The target is a DUF1330 domain-containing protein from Polyangia. Its site combines a helical face, an adjoining stretch of β-strands and the loops around them. The binder is a nanobody, numbered sequentially along its chain. All structures and outcomes here come from computational prediction, not from experiment.

Target sequence: MGAEGRQHVLLVGLQVTDEASYARYRAGMMPILLSHGGAFGHDFVVARVLKGDERINRVFTLLFPDRAARERFFADPQYRAVRAELFEPAVAATFILGELEATAG

Starting nanobody: QVQLQESGGGLVQAGGSLRLSCAASGYSISNFTLGWYRQAPGKEREFVAAIDTNRITAYADSVKGRFTISRDNAKNTVYLQMNSLKPEDTAVYYCAAQHVRRPGSFYWGQGTQVTVSS

Backbone model:
Amino acid sequence: MGAEGRQHVLLVGLQVTDEASYARYRAGMMPILLSHGGAFGHDFVVARVLKGDERINRVFTLLFPDRAARERFFADPQYRAVRAELFEPAVAATFILGELEATAG
Amino acid sequence: QVQLQESGGGLVQAGGSLRLSCAASGYSISNFTLGWYRQAPGKEREFVAAIDTNRITAYADSVKGRFTISRDNAKNTVYLQMNSLKPEDTAVYYCAAQHVRRPGSFYWGQGTQVTVSS
């Protein structure tokens, strides 16, 4: 029985170059993410890229109730401030790999 | 529906420690981001700590280094270890849970009182 709820999911890859600043970013952004109904799904440190862009060393999913919530989160001035201070110095490349959709089973 | 019940609150002198527990029932917490919020009289509820399904944690600046959130999925329980307590930590502490696959669904416990005396 596949009556799963749908939600808006982003798949993101990063080239993290400053682990300490990235960790502070994660701590600072999490309450803002939660306030918009968002959450991290899976979150991986990439040991080795087998195919694709070799700069990627972290891959995760961000989950939102819908696209409007995602848009509000990324536009939130508090989030943008945390991103500018902590994320941008820590991350050399950002790859928004796609929006994801649950498949019916 | 997940139901959340906090315990472990009480009266403690400044500098002391308490450990809060939040037992969940109805659903496994393995698919939830879990958190603690607090509300002092006459103030808005404020974020204290959260732990996601990957065990990444976040803390309010006012509690960093003193509080530690953890989760035990097998016991369906989330914890808040509170050390070096200050009178300004006095509040009702609420456990909160948000389902990863239904991020708009936010569940709250009834709260537990923490009172820190000078």

In the starting model, the binder's CDR2 forms a salt bridge from D52 to target R26 and a hydrogen bond from N54 to the backbone of target G41. Binder I56, A58, F47 and T33 cover the target helix from R26 to L34. In CDR3, V100 and R101 make backbone hydrogen bonds to target Q7, Q98 rests on target G37, and P103 lies against target L63, F64 and P65. Each trial alters the parent sequence, meaning the best design so far.

In the first trial, the predicted grip of the D52W variant on the target loosens. The CDR2 aspartate pairs with target R26, whereas tryptophan leaves the binder without a reliable pose. Losing the charge partner, adding bulk, or both may be responsible.

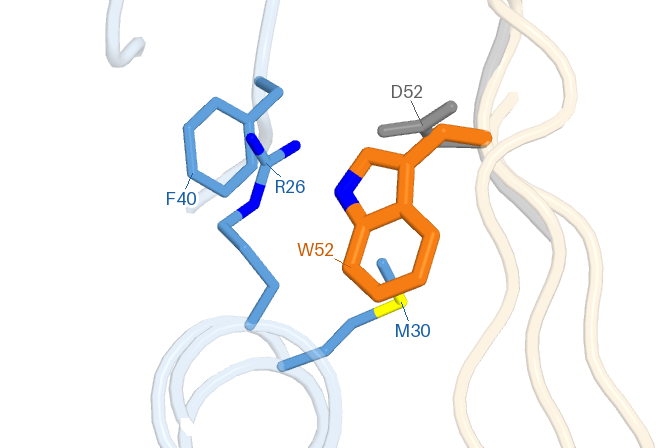
D52W laid onto the parent's pose near target R26, M30 and F40, with the old side chain gray, the new one orange and target residues blue. Here and below, any dashes link polar atoms that lie close in one sampled model; the text counts only contacts that most of the models share.

For G104S, predicted affinity falls relative to the parent sequence. This CDR3 glycine only grazes target G37 and P65, yet with serine the model cannot place the binder with confidence. Such marginal contacts do not explain the loss.

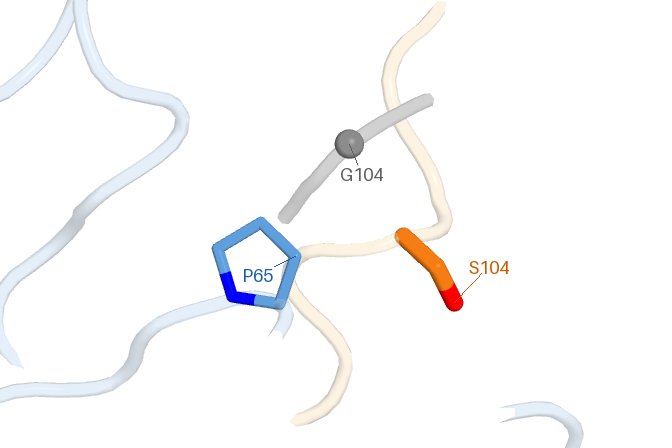
G104S beside target P65.

Given G104Y, the binder is expected to bind the target less well. A large aromatic side chain replaces the glycine at the edge of the interface, and no dependable complex emerges.

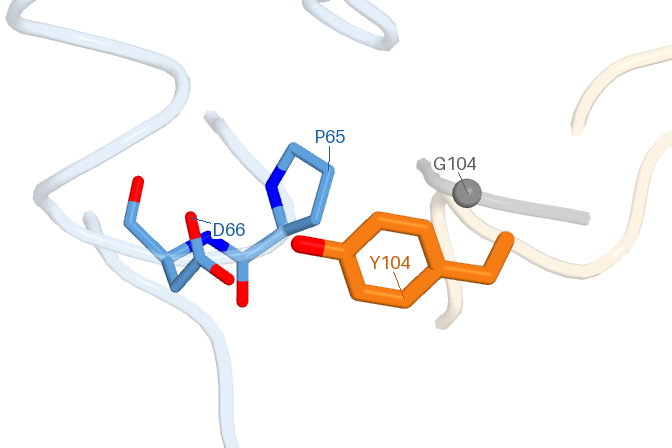
G104Y laid onto the parent's pose near target P65 and D66.

With N54D, modelled binding deteriorates. The CDR2 asparagine hydrogen-bonds to the backbone of target G41, while the aspartate variant has no settled pose. Aspartate has a similar shape but lacks the amide donor, and its charge may be unwelcome near target D43.

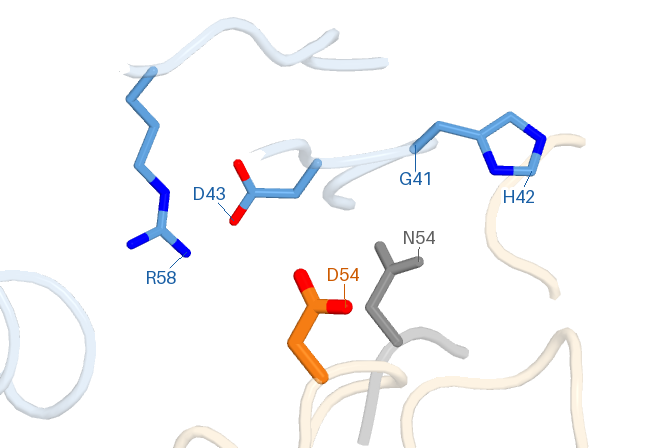
N54D with target G41, H42, D43 and R58.

The computed effect of G104K is detrimental, again with no reliable pose. Small polar, aromatic and charged replacements all fare poorly, which suggests that the loop needs glycine's backbone freedom or has no room for a side chain here.

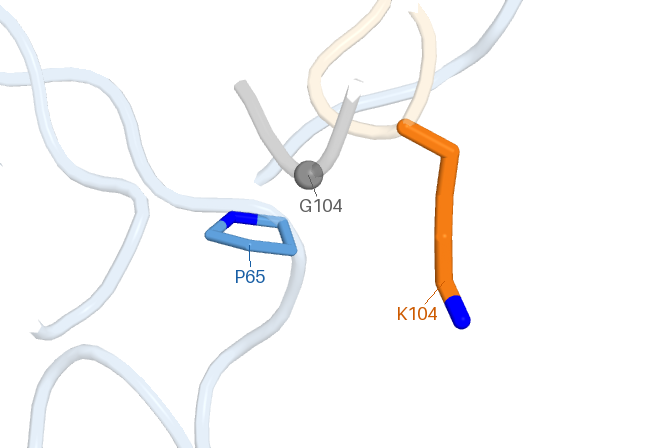
G104K laid onto the parent's pose near target P65.

The predicted grip of the R101F variant tightens. This CDR3 position keeps its backbone hydrogen bond to target Q7, and the new ring settles against target G41 and H42. An uncharged aromatic group plausibly suits this strand surface better than arginine. The gain comes even though binder N54 loses its bond to target G41 and binder Q98 stops packing on target G37. R101F is carried forward.

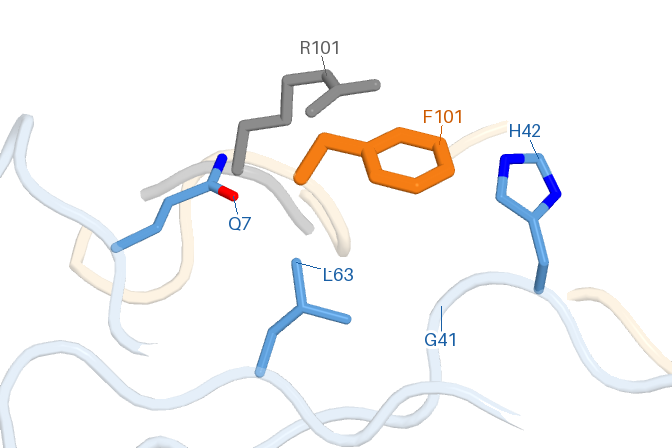
R101F with target Q7, G41, H42 and L63.

For P103V, predicted affinity stays about level. Proline and valine both contact target Q7, L63, F64 and P65, so either compact nonpolar residue seems to fit. Valine, which has the backbone NH that proline lacks, adds a backbone hydrogen bond to target Q7, but with no clear benefit. The parent sequence keeps proline.

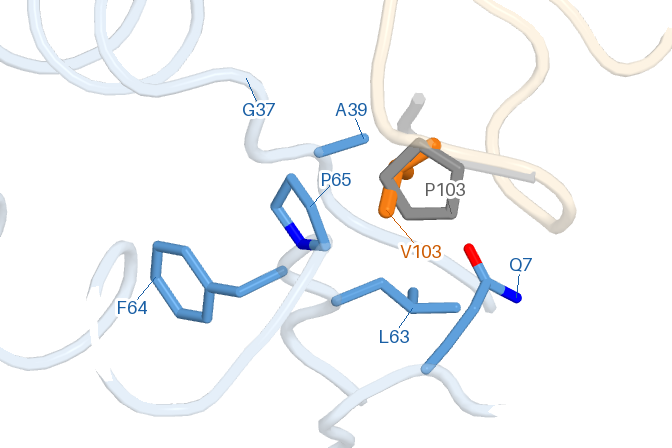
P103V with target Q7, L63, F64 and P65.

Given G104S, now alongside F101, the binder is expected to bind much less well. The glycine has no consistent target contact in this parent, yet serine again leaves the pose uncertain. This points to a role in shaping CDR3.

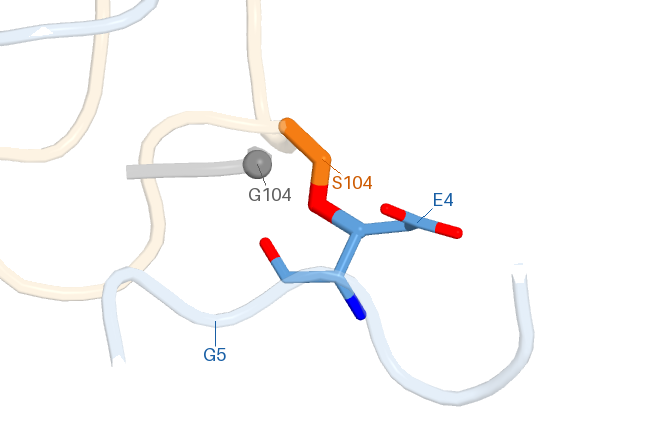
G104S near target E4 and G5.

With V100L, modelled binding weakens. Valine in CDR3 sits on target A39, whereas the longer leucine reaches target G41 and L63. Binder N54 regains its bond to target G41, but binder F101 comes off target G41 and H42, and binder Q98 loses a hydrogen bond to the backbone of target G37. The extra length appears to disturb its neighbors.

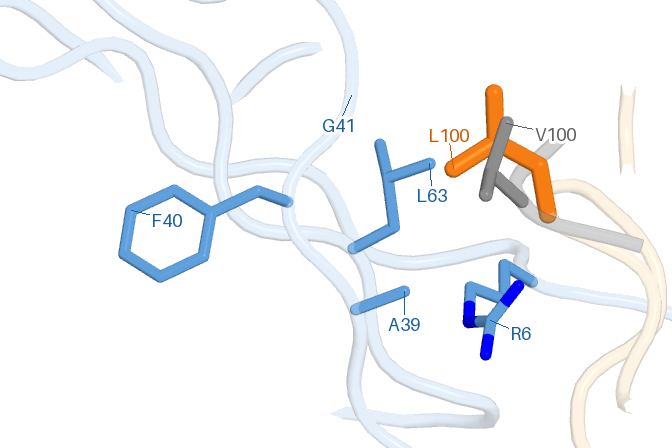
V100L with target A39, F40, G41 and L63.

The computed effect of F101Y is roughly neutral, and phenylalanine stays. Tyrosine preserves the backbone bond to target Q7 but not the packing on target G41 and H42. Those particular contacts therefore cannot fully explain the value of an aromatic residue here.

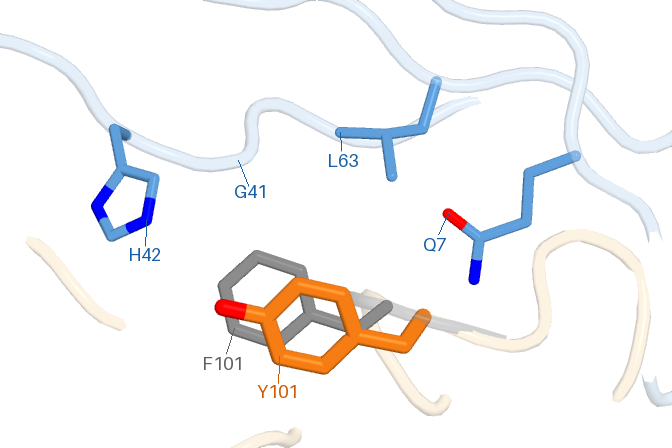
F101Y with target Q7, G41, H42 and L63.

The predicted grip of the R102Y variant loosens sharply. The CDR3 arginine only brushes target Q7, but with tyrosine no trustworthy pose remains. The contacts offer no clear reason.

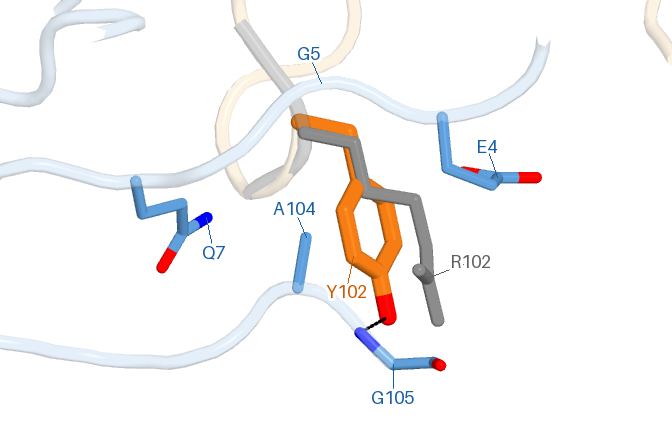
R102Y near target E4, G5 and Q7.

For T53N+A58V+F101H+R102P, predicted affinity falls steeply, and the binder has no reliable placement. In the parent, binder A58 fits against target A27 and M30, and F101 against target G41 and H42, while T53 and R102 contribute little direct contact. Valine could crowd the helix and proline could distort CDR3, but no single substitution can be blamed.

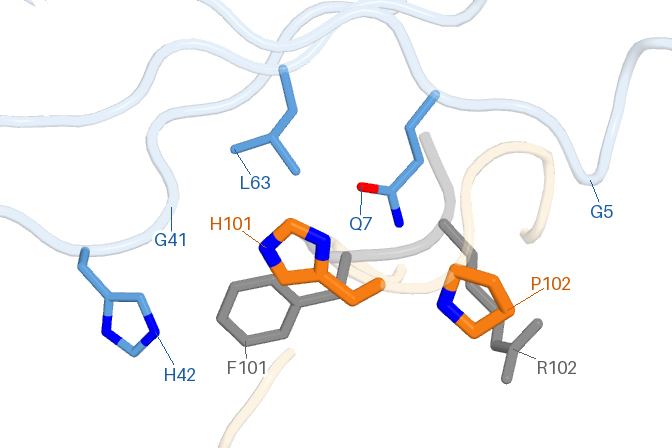
F101H and R102P laid onto the parent's pose near target Q7, G41, H42 and L63.

Given I56P, the binder is expected to bind far more weakly. The CDR2 isoleucine covers target R26 and M30, whereas the proline variant yields no confident complex. Proline has less nonpolar reach and restricts the backbone, and either could unseat the loop.

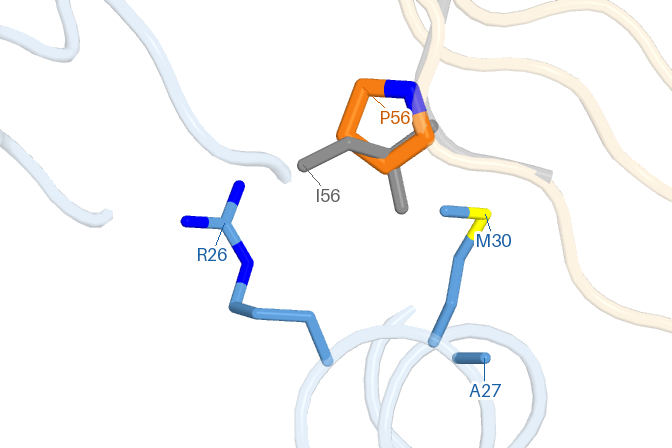
I56P laid onto the parent's pose near target R26, A27 and M30.

With G104F, modelled binding deteriorates markedly. The glycine makes no lasting contact, and phenylalanine leaves the pose unresolved, like the other replacements here. A requirement for glycine itself remains the simplest inference.

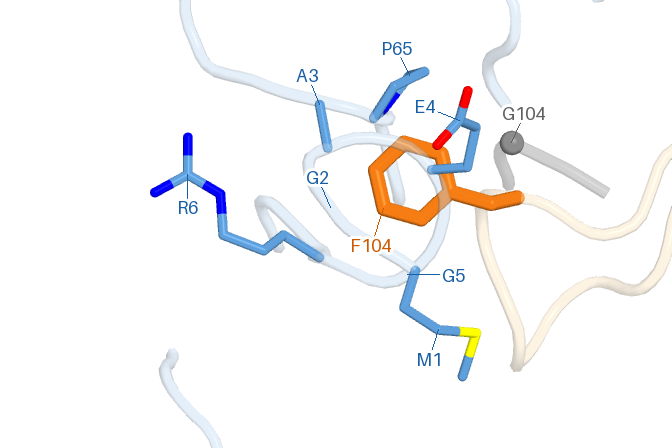
G104F laid onto the parent's pose near target M1 to R6 and P65.

The computed effect of I56F is favorable. Phenylalanine keeps the contact with target R26 and trades target M30 for Y22, A23 and R58, probably because its broad ring can span more of the surface. Binder N54 now packs on target D43 and hydrogen-bonds to its backbone, while binder P103 shifts from target Q7 and P65 toward G38. I56F joins the parent sequence.

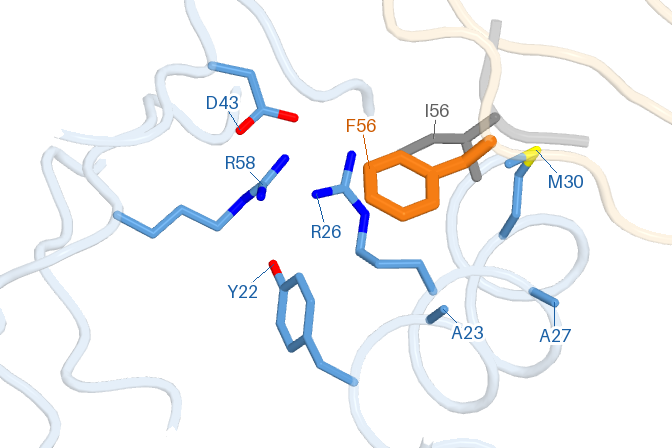
I56F with target Y22, A23, R26, M30 and R58.

The predicted grip of the F101R variant loosens greatly. Arginine keeps the backbone bond to target Q7 and both touches and hydrogen-bonds to target H42, but no longer covers target G41. Binder N54 loses its bond to the backbone of target D43, and binder P103 moves from target G38 back to Q7. The new hydrogen bond evidently does not compensate, consistent with a preference for an uncharged aromatic residue at 101.

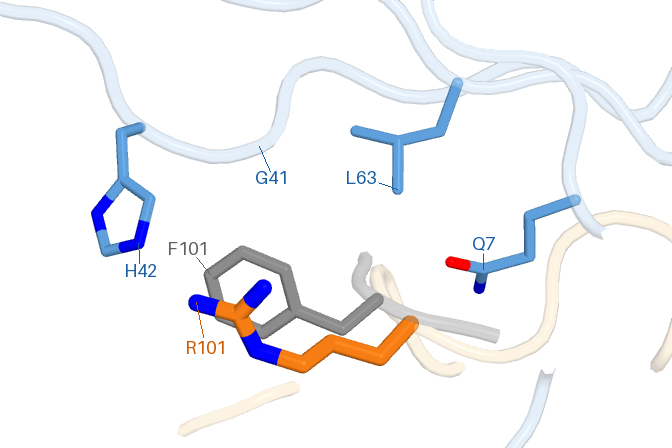
F101R with target Q7, G41, H42 and L63.

For N54D+F56I+Q98H+F101R, predicted affinity falls. The binder adopts a different pose, in which D54 lacks the asparagine's hold on target D43 and I56 contacts only target M30. Binder H98 exchanges glutamine's bonds to the backbone of target G37 and G38 for a hydrogen bond to target Q7 and packing on Q7, A39, L63 and F64. Binder R101 bonds to target G41 and H42 instead of Q7. N54D and F101R are each unfavorable alone, but their shares in this rearrangement cannot be separated.

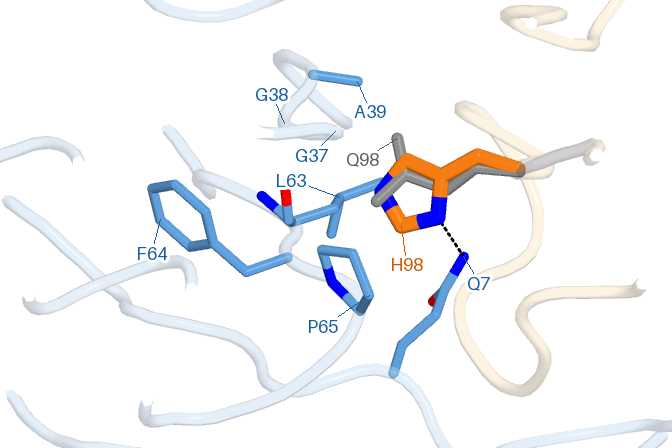
Q98H, with the parent laid onto the new pose, near target Q7, G37, A39, L63 and F64.

Given T53I+F56I+H99S+P103V, the binder is expected to bind much better, and all four substitutions are kept. In CDR2, I53 packs on target G41 and H42, where threonine made no regular contact, and I56 returns to target R26 and M30. In CDR3, position 99 has no consistent contact before or after, while V103 covers target L63, F64 and P65 and makes a backbone bond to Q7.

Nearby, binder N54 loses a hydrogen bond to target D43 but bonds to the backbone of G41 and packs on H42. Binder V100 swaps packing on target A39 for a backbone bond to Q7, and binder Q98 loses its bond to target G37. The nonpolar cover from I53 is a plausible contributor but is never tested alone. In earlier parents P103V is neutral and phenylalanine outperforms isoleucine at 56, so the gain can be assigned only to the combination.

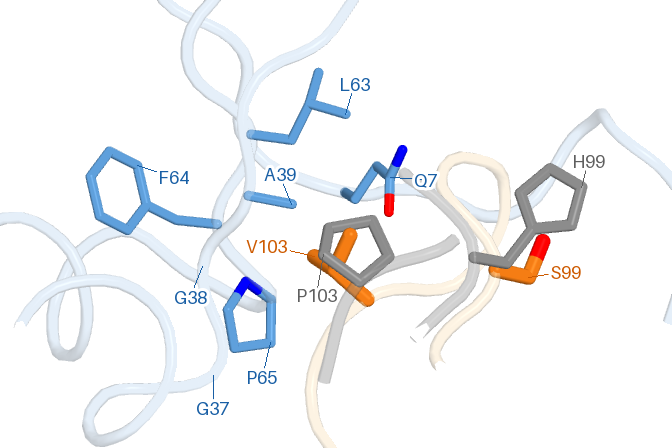
P103V and H99S with target Q7, G38, L63, F64 and P65.

This variant is the best design overall. It differs from the start by T53I+H99S+R101F+P103V, has a confidently modelled interface and is predicted to bind far better.

Final nanobody: QVQLQESGGGLVQAGGSLRLSCAASGYSISNFTLGWYRQAPGKEREFVAAIDINRITAYADSVKGRFTISRDNAKNTVYLQMNSLKPEDTAVYYCAAQSVFRVGSFYWGQGTQVTVSS

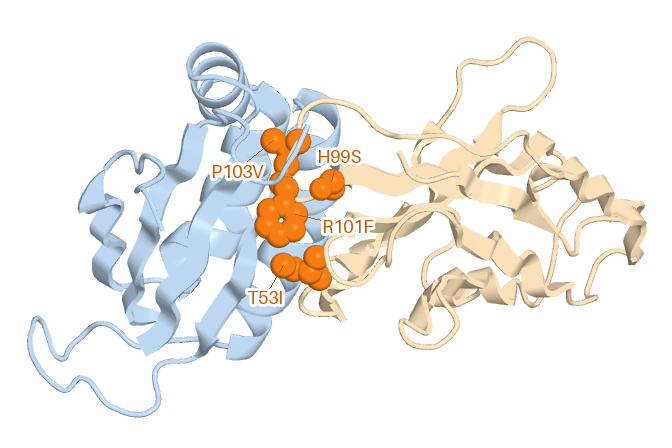
The final complex, with the target pale blue, the binder pale orange and side chains that differ from the start as orange spheres.

The predictions favor a binder that covers the target helix with largely nonpolar side chains: I56 and A58 over target R26, A27 and M30, F47 on target P31, and T33 and F106 on target L34. Binder D52 supplies the negative charge for target R26. Along target G41 to D43, they favor the neutral amide of N54 for backbone hydrogen bonds, with hydrophobic I53 beside it in the best combination.

In CDR3, the models favor compact nonpolar residues at 100 and 103 against target L63, F64 and P65, with backbone bonds to target Q7. Position 101 does best with phenylalanine or tyrosine. Binder Q98 bonds to the backbone of target G38, and G104, which ends up bonded backbone to backbone with target G37, is best left as glycine. The predictions argue against tryptophan at binder position 52, aspartate at 54, proline at 56, leucine at 100, arginine at 101 and tyrosine at 102.